Substitutions in a minibinder against a Thalassococcus Hpt domain-containing protein

The binder covered a helical surface of the Hpt domain-containing protein from Thalassococcus, where a patch of leucine and isoleucine side chains lay beside a stretch of charged and aromatic ones. All structures and binding outcomes described here were computed, and none was measured.

Target sequence: MMSGQSTLEEGLSRIRQSFVTRLSGYSVDLLAFLAAPSSIETVDSALFALHKISGSAATLGFSELGMQSKQAEEILREDLTKYAYPSDISVDAVRVVYLTSQEILDASA

Starting binder, 93 residues: NRRRRLRERYKEEYYEELEEIYEFFEEIKKAIEEDPEDYKEFEDLFDAIEKRYEITLKAIDDDDDDADDAFDAFLSALLLFIQLVRQLRRRRQ

This is the structural model for those sequences.
């Protein structure tokens, strides 16, 4: 009873921790975007980071982060299509993702 | 060249993430394979997840625009696998 359930939960915990480690790198990319949102390089890096977070976070139990990241990615892509640069709304949405990421990283330290 | 270097960095992160998740899948698969009745129940799902892994690995190798979608499909299949393993464990309790 305990061994079978324990093995699965230990594996999930290990994969969640691995995601948190990678989130640290994604967080750096988001911060670079917040510091320089009109740079093509930081925009591309932020979109990739947002997509990776949104695809993984909910599956691994970080549902709020996943939802926020999906919303930020959608808003940012829409801005780039319409205006060719990020609006204040996009920057604010990415900031929310960054701050939630920092809370998770701080709690895991 | 800067965009290419950024994509190469994220490609390496894709490989690392994919490998870690696949190792978890393999650990659980090996535990299930020890019981022939459990193996039979999950055999088609194991094959589907392994096929998704191969598709994703090839998409990453090829710098395919669909690599993100392939990775998401692999994660979705893994979530279903985890849910079914939890159901199996509850039946055995």
């Amino acid at each position: 009873m305990m061994s079978g359930q324990s093995t699965l939960e230990e594996g999930l915990s290990r994969i969640r921790q691995s995601f948190v480690t990678r989130l640290s790198g994604y967080s750096v990319d988001l911060l670079a975007f917040l510091a320089a949102p009109s740079s093509i390089e930081t925009v591309d890096s932020a979109l990739f980071a947002l997509h990776k977070i949104s695809g993984s976070a909910a599956t691994l139990g970080f549902s709020e982060l996943g939802m926020q990241s999906k919303q930020a990615e959608e808003i940012l892509r829409e801005d780039l299509t319409k205006y060719a640069y990020p609006s204040d709304i996009s920057v604010d949405a990415v900031r929310v993702v960054y701050l939630t990421s920092q809370e998770i990283l701080d709690a895991s330290a | 060249n800067r965009r290419r270097r950024l994509r190469e960095r994220y490609k390496e992160e894709y490989y690392e993430e994919l490998e870690e998740i696949y190792e978890f899948f393999e650990e659980i698969k090996k535990a299930i394979e020890e019981d022939p009745e459990d193996y039979k129940e999950f055999e088609d799902l194991f094959d589907a997840i392994e096929k998704r892994y191969e598709i994703t690995l090839k998409a990453i190798d090829d710098d395919d625009d669909d690599a993100d979608d392939a990775f998401d499909a692999f994660l979705s299949a893994l979530l279903l696998f985890i849910q079914l393993v939890r159901q199996l464990r509850r039946r055995r309790q």

The binder made contact through helices 1 and 3. Each mutant carried substitutions in the binder and was compared with the template, the best design up to that point.

(1) Glu20 to Tyr with Arg86 to Gln lowered predicted affinity. In the template, Glu20 formed a hydrogen bond to target Ser18 and a salt bridge to target Arg22, while Arg86 paired with target Glu9. The mutant could not be placed reliably. Removing these charge pairs may have been costly, but their effects were not separated.

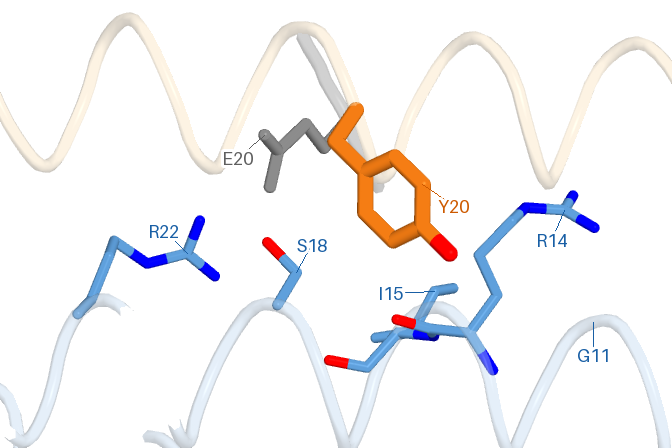
Glu20 to Tyr, overlaid on the earlier pose near target Ser18 and Arg22, with the old side chain gray, the new one orange and target residues blue. These views use one predicted model apiece and draw its polar contacts as dashes; the discussion ignores those that don't recur across predictions.

(2) Glu13 to Leu with Ile28 to Leu was predicted to impair binding. Glu13 had only grazed target Tyr26, and Ile28 had rested against target Leu8. No dependable pose emerged, and these modest contacts did not explain the decline.

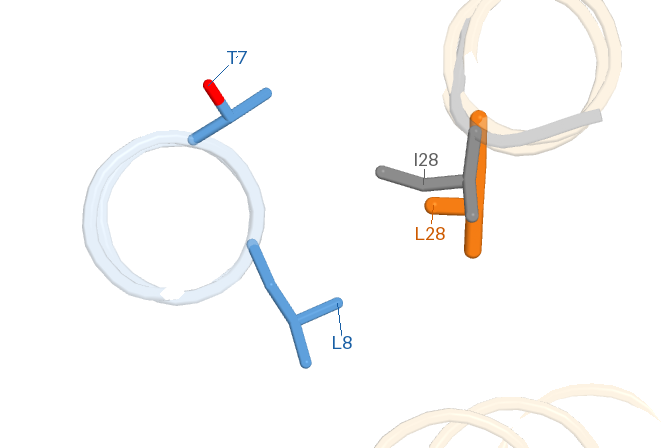
Ile28 to Leu, overlaid on the earlier pose beside target Thr7 and Leu8.

(3) With Leu6 to Ile, Glu16 to Leu and Glu20 to Arg, computed binding went down. Leu6 and Glu16 had made only marginal contacts. The charge reversal at position 20 was a plausible cause, since arginine would repel target Arg22, although the mutant's placement was uncertain.

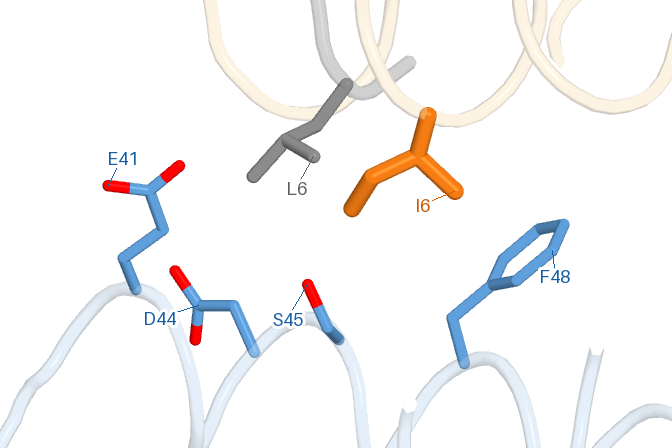
Leu6 to Ile near target Glu41, Asp44, Ser45 and Phe48.

(4) Glu17 to Trp and Glu20 to Trp together decreased predicted affinity. Both glutamates had paired with target Arg22, and Glu17 also with target Lys52. Two bulky, neutral rings probably suited this basic patch poorly, though no reliable structure was available to confirm it.

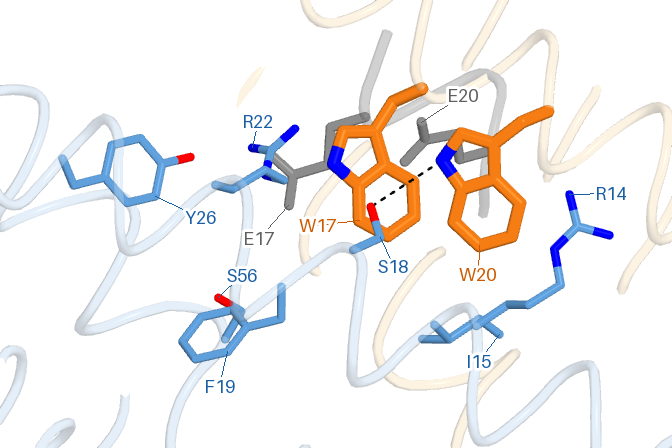
Glu17 to Trp and Glu20 to Trp around target Ser18, Arg22 and Tyr26.

(5) Tyr10 to Ala left predicted affinity about the same, and the starting design remained the template. Alanine lost the hydrogen bond to target Asp29 but still touched target Phe48. The tyrosine ring therefore seemed dispensable, or its loss was offset by new packing on target Ile15 and Thr59.

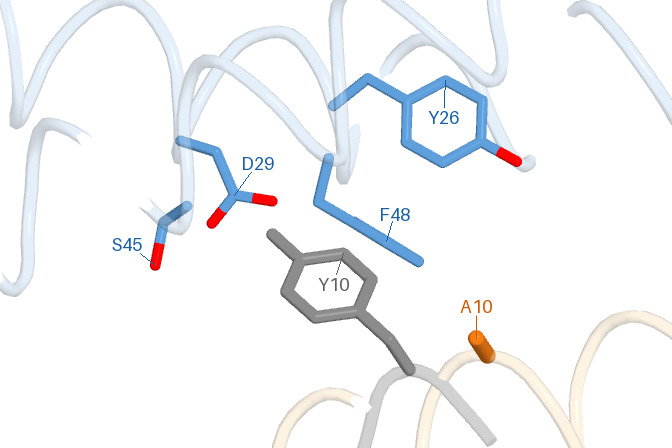
Tyr10 to Ala near target Asp29 and Phe48.

(6) Arg3 to Lys, Asp68 to Thr and Ile82 to Val were predicted to improve binding, and this mutant became the template. Position 3 gave up its salt bridge to target Asp44. Thr68 kept contact with target His51 and added target Lys52, while Val82 reached target Leu8 as well as Leu12. Binder Asp69 also gained a hydrogen bond to target His51. Helix 3 may have seated more closely, but no single substitution could be credited.

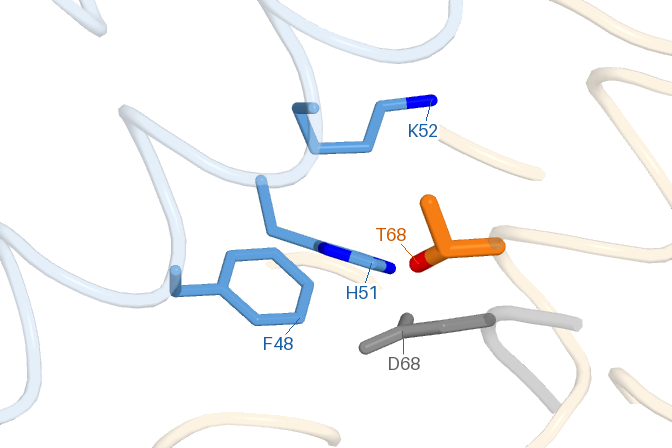
Asp68 to Thr beside target Phe48, His51 and Lys52.

(7) After Lys30 to Glu and Thr68 to Ser, computed binding was essentially unchanged, and neither was kept. Position 30 lost its contact with target Met2, and serine, lacking threonine's methyl group, touched target His51 but no longer Lys52. Neither lost contact appeared critical.

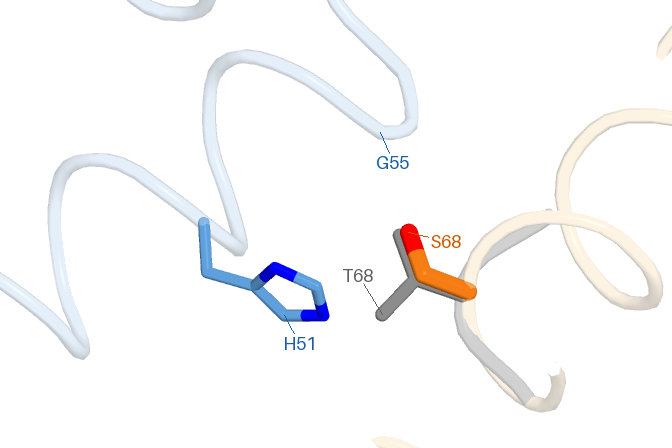
Thr68 to Ser near target His51 and Gly55, with the old binder overlaid on the new pose.

(8) Tyr10 to Gly with Glu17 to Thr increased predicted affinity, and both were carried forward. In place of the tyrosine's contacts with target Asp29 and Phe48, the Gly10 backbone formed a hydrogen bond to target Lys52. Thr17 replaced salt bridges to target Arg22 and Lys52 with a hydrogen bond to the arginine. The smaller residues may have made room for their neighbours, as binder Arg9 now lay against target Phe48 and binder Glu13 paired with target Lys52.

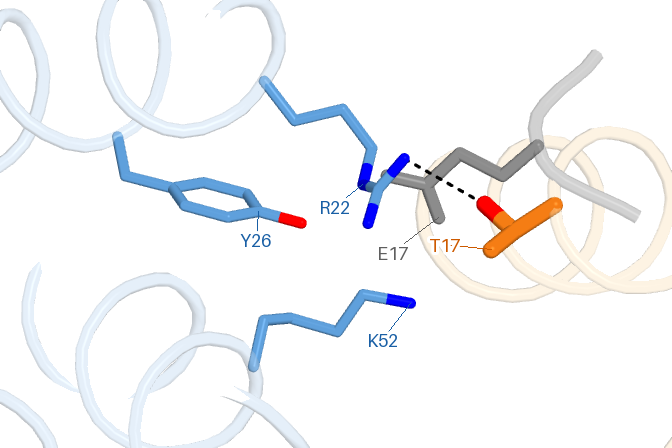
Glu17 to Thr among target Arg22, Tyr26 and Lys52.

(9) For Lys3 to Arg, Thr17 to Glu and Leu88 to Phe, predicted affinity was lower. Arg3 recovered its salt bridge to target Asp44, and Glu17 those to target Arg22 and Lys52, while Phe88 stayed off the interface. However, binder Gly10 lost its hydrogen bond and binder Glu13 its packing on target Tyr26. Extra charge pairs apparently did not make up for a poorer local fit.

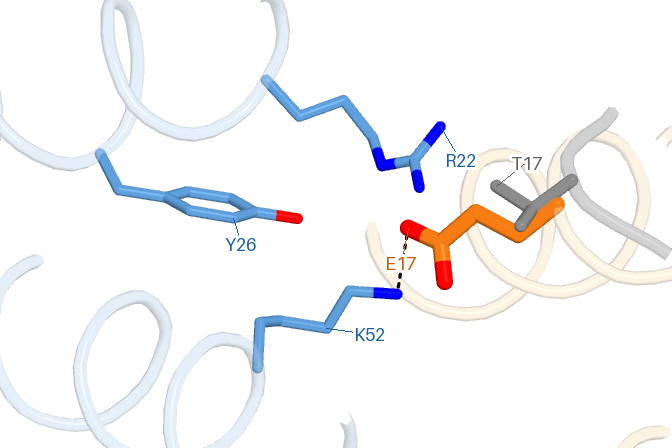
Thr17 to Glu among target Arg22, Tyr26 and Lys52.

(10) Glu13 to Asp, Tyr14 to Phe and Arg90 to Glu were predicted to diminish binding greatly. Glu13 had engaged target Tyr26 and Lys52, Tyr14 had leaned on that lysine, and Arg90 had no stable partner. The shorter aspartate may have failed to reach, but the mutant gave no trustworthy pose to test this.

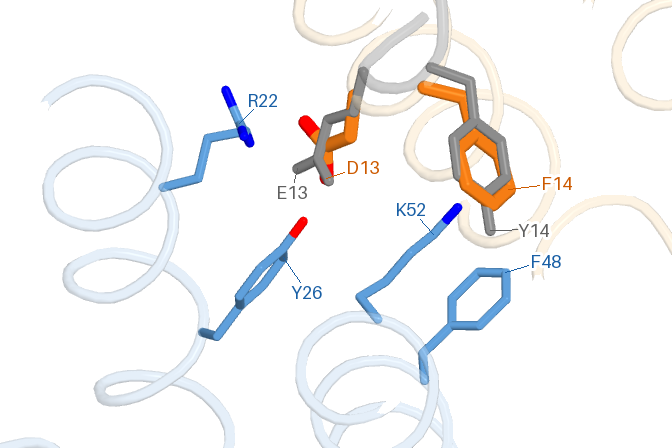
Glu13 to Asp and Tyr14 to Phe near target Tyr26, Phe48 and Lys52.

(11) With Glu27 to Phe, Asp72 to Gln and Leu75 to Trp, computed binding went down sharply. Glu27 had paired with target Arg14, Asp72 had contacted target Gly55 and Thr59, and Leu75 had fitted against target Thr59 and Leu60. The new arrangement was unresolved, and either the lost charge pair or crowding along helix 3 could have contributed.

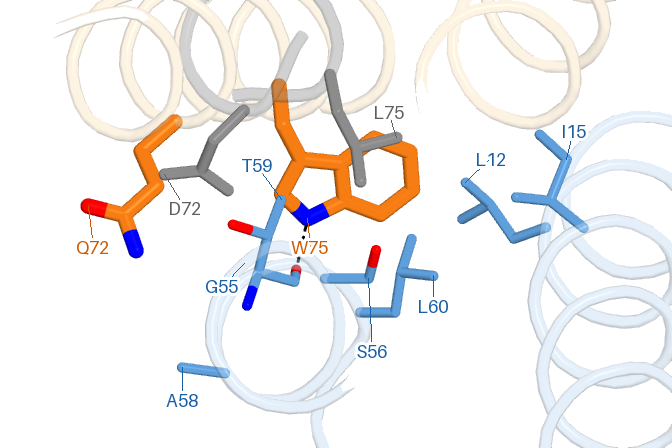
Leu75 to Trp and Asp72 to Gln facing target Gly55, Thr59 and Leu60.

(12) Phe24 to Leu alone made predicted affinity far lower. The ring had spanned target Leu8, Gly11, Leu12 and Ile15, whereas leucine reached only the glycine and isoleucine. Binder Arg86 also lost its salt bridge to target Glu9. A glycine leaves a hollow among larger helix residues, and a broad aromatic ring probably filled this one more completely.

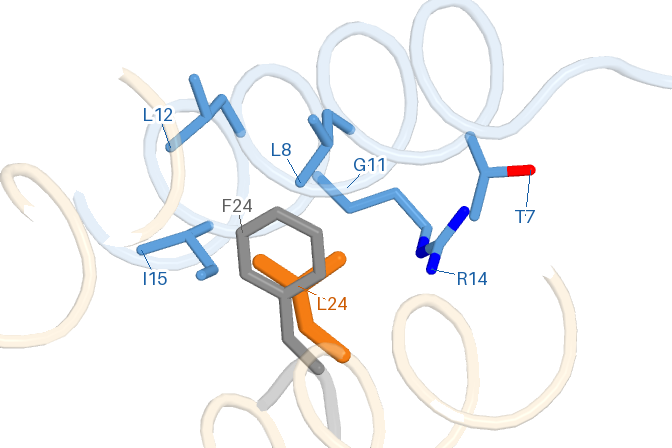
Phe24 to Leu against target Leu8, Gly11, Leu12 and Ile15.

(13) Gly10 to Met with Leu75 to Ala was predicted to impair binding severely, and the complex could not be modelled with confidence. Alanine would remove much of the packing on target Thr59 and Leu60, while methionine might hinder the backbone's approach to target Lys52. The two effects could not be told apart.

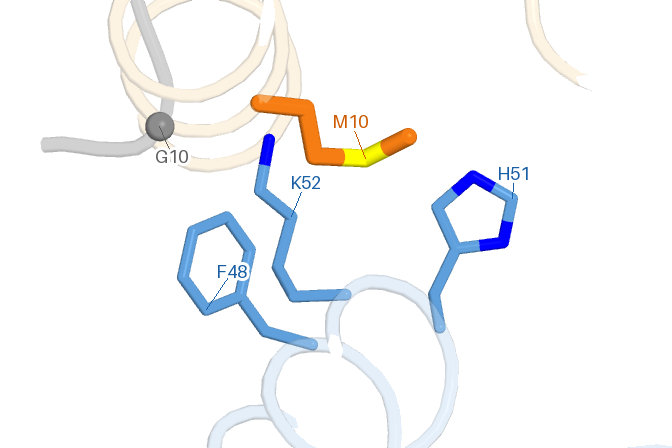
Gly10 to Met near target Phe48, His51 and Lys52.

(14) Arg2 to Asn with Tyr14 to Asn was predicted to boost binding, giving a new template. Asn2 retained contact with target Glu41 but not with Ile40 or Asp44. Asn14 formed a hydrogen bond to target Lys52, where tyrosine had only packed, and the Gly10 bond to that lysine disappeared. A compact amide may have suited the lysine better, although its contribution was not isolated.

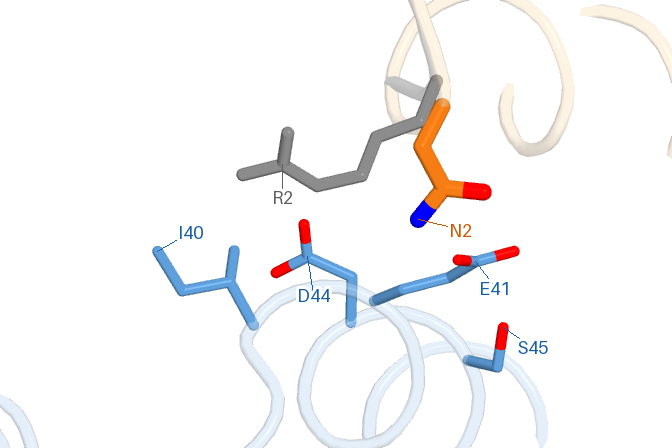
Arg2 to Asn beside target Ile40, Glu41 and Asp44.

(15) Ile21 to Leu and Leu79 to Ile gave higher predicted affinity and were retained. The two positions kept their respective partners, target Ile15 and Thr59. Binder Leu75 gained contact with target Ser56, while binder Val82 lost target Leu8. Altered branching may have refined the fit, but the contacts offered no clear explanation.

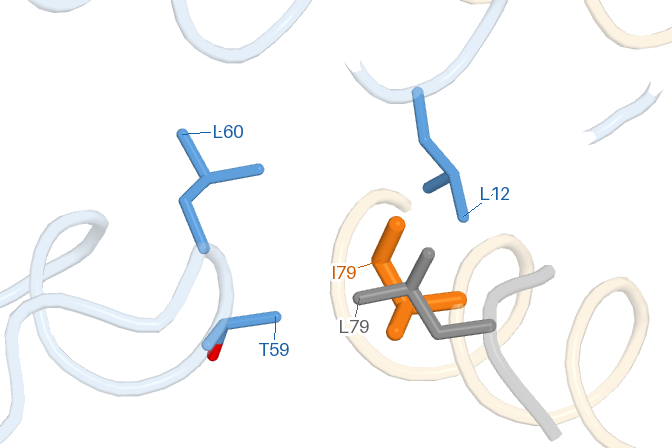
Leu79 to Ile near target Leu12, Thr59 and Leu60.

(16) With Glu43 to Ala and Ala48 to Gly, computed binding held about level, and the template stood. Both positions lay in helix 2 and made no lasting target contact. New contacts from binder Arg86 and Arg89 brought no evident benefit.

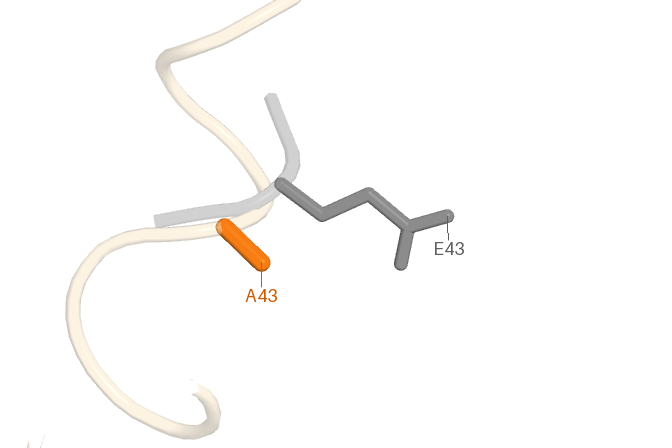
Glu43 to Ala, with no target residue close enough to be drawn.

(17) Phe71 to Val increased predicted affinity and entered the template. The phenylalanine had only brushed target Ser56, and valine made no persistent contact. Binder Thr68 nevertheless gained packing on target Lys52, as did binder Val82 on target Leu8. The benefit was probably indirect, with reduced bulk letting helix 3 settle.

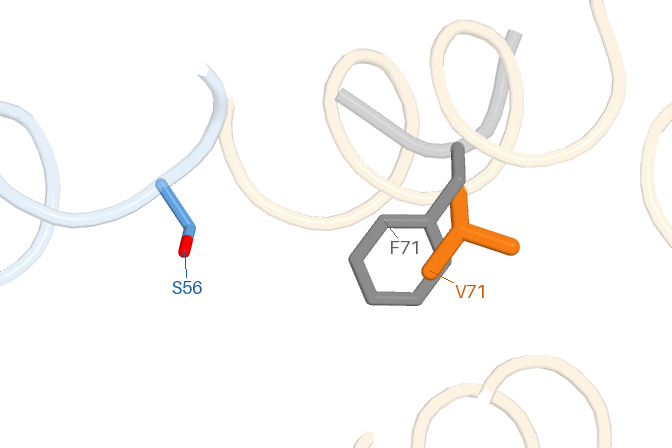
Phe71 to Val near target Ser56.

(18) Asn2 to Ile with Arg52 to Lys made little difference to predicted affinity and was not adopted. Ile2 still lay against target Glu41 but lost the hydrogen bond to its backbone, perhaps compensated by a new salt bridge from binder Arg5 to that glutamate. Binder position 52 remained outside the interface.

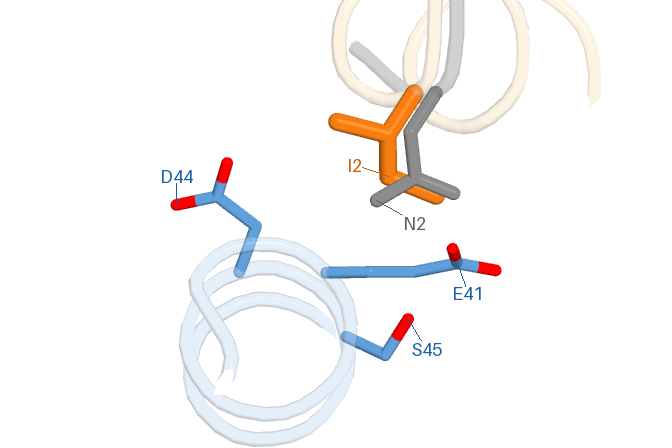
Asn2 to Ile beside target Glu41, Asp44 and Ser45.

(19) Lys40 to Ala, Ser76 to Ala and Gln87 to Ser left computed binding much as it was, so the template was kept. Position 76 skimmed target Thr59 before and after, and the other two had no regular target partner.

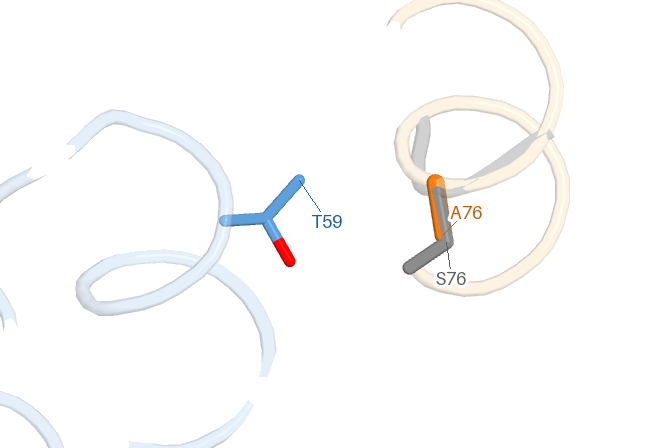
Ser76 to Ala near target Thr59.

The best design overall was mutant 17, whose predicted affinity was far higher than that of the starting binder. It had acquired Asn2, Lys3, Gly10, Asn14, Thr17, Leu21, Thr68, Val71, Ile79 and Val82.

Final sequence: NNKRRLRERGKEENYETLEELYEFFEEIKKAIEEDPEDYKEFEDLFDAIEKRYEITLKAIDDDDDDATDAVDAFLSALILFVQLVRQLRRRRQ

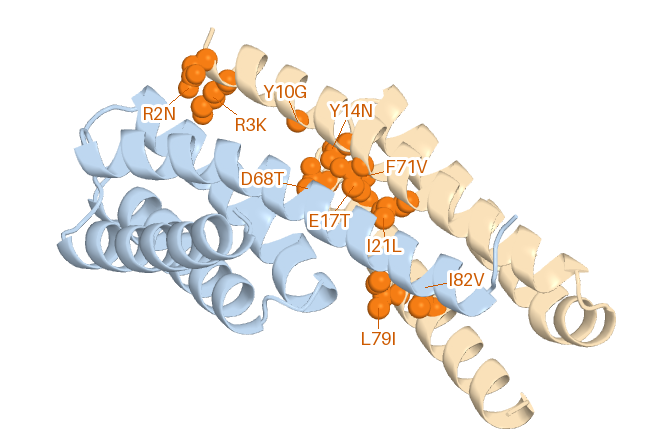
The final complex, with the target pale blue, the binder pale orange and side chains that differ from the start shown as orange spheres.

The predictions favored a hydrophobic anchor, most clearly binder Phe24 over target Leu8, Gly11, Leu12 and Ile15. Aliphatic side chains at binder positions 21, 28 and 82 shared that patch, and binder Leu75 and Ile79 extended the packing to the region of target Thr59. At binder position 71, valine was preferred to phenylalanine.

On the polar stretch, the favored combination placed glycine at binder position 10 and short hydrogen-bonding residues at 14 and 17, facing target Lys52 and Arg22. It retained binder Glu13, Glu20 and Glu27 opposite target Lys52, Arg22 and Arg14, and binder Arg86 opposite target Glu9.

The predictions argued against shrinking Phe24. They also disfavored mutants that replaced binder Glu13 or Glu20 or greatly changed the size of Leu75, although that evidence came only from combined substitutions. Additional salt bridges did not by themselves ensure higher predicted affinity.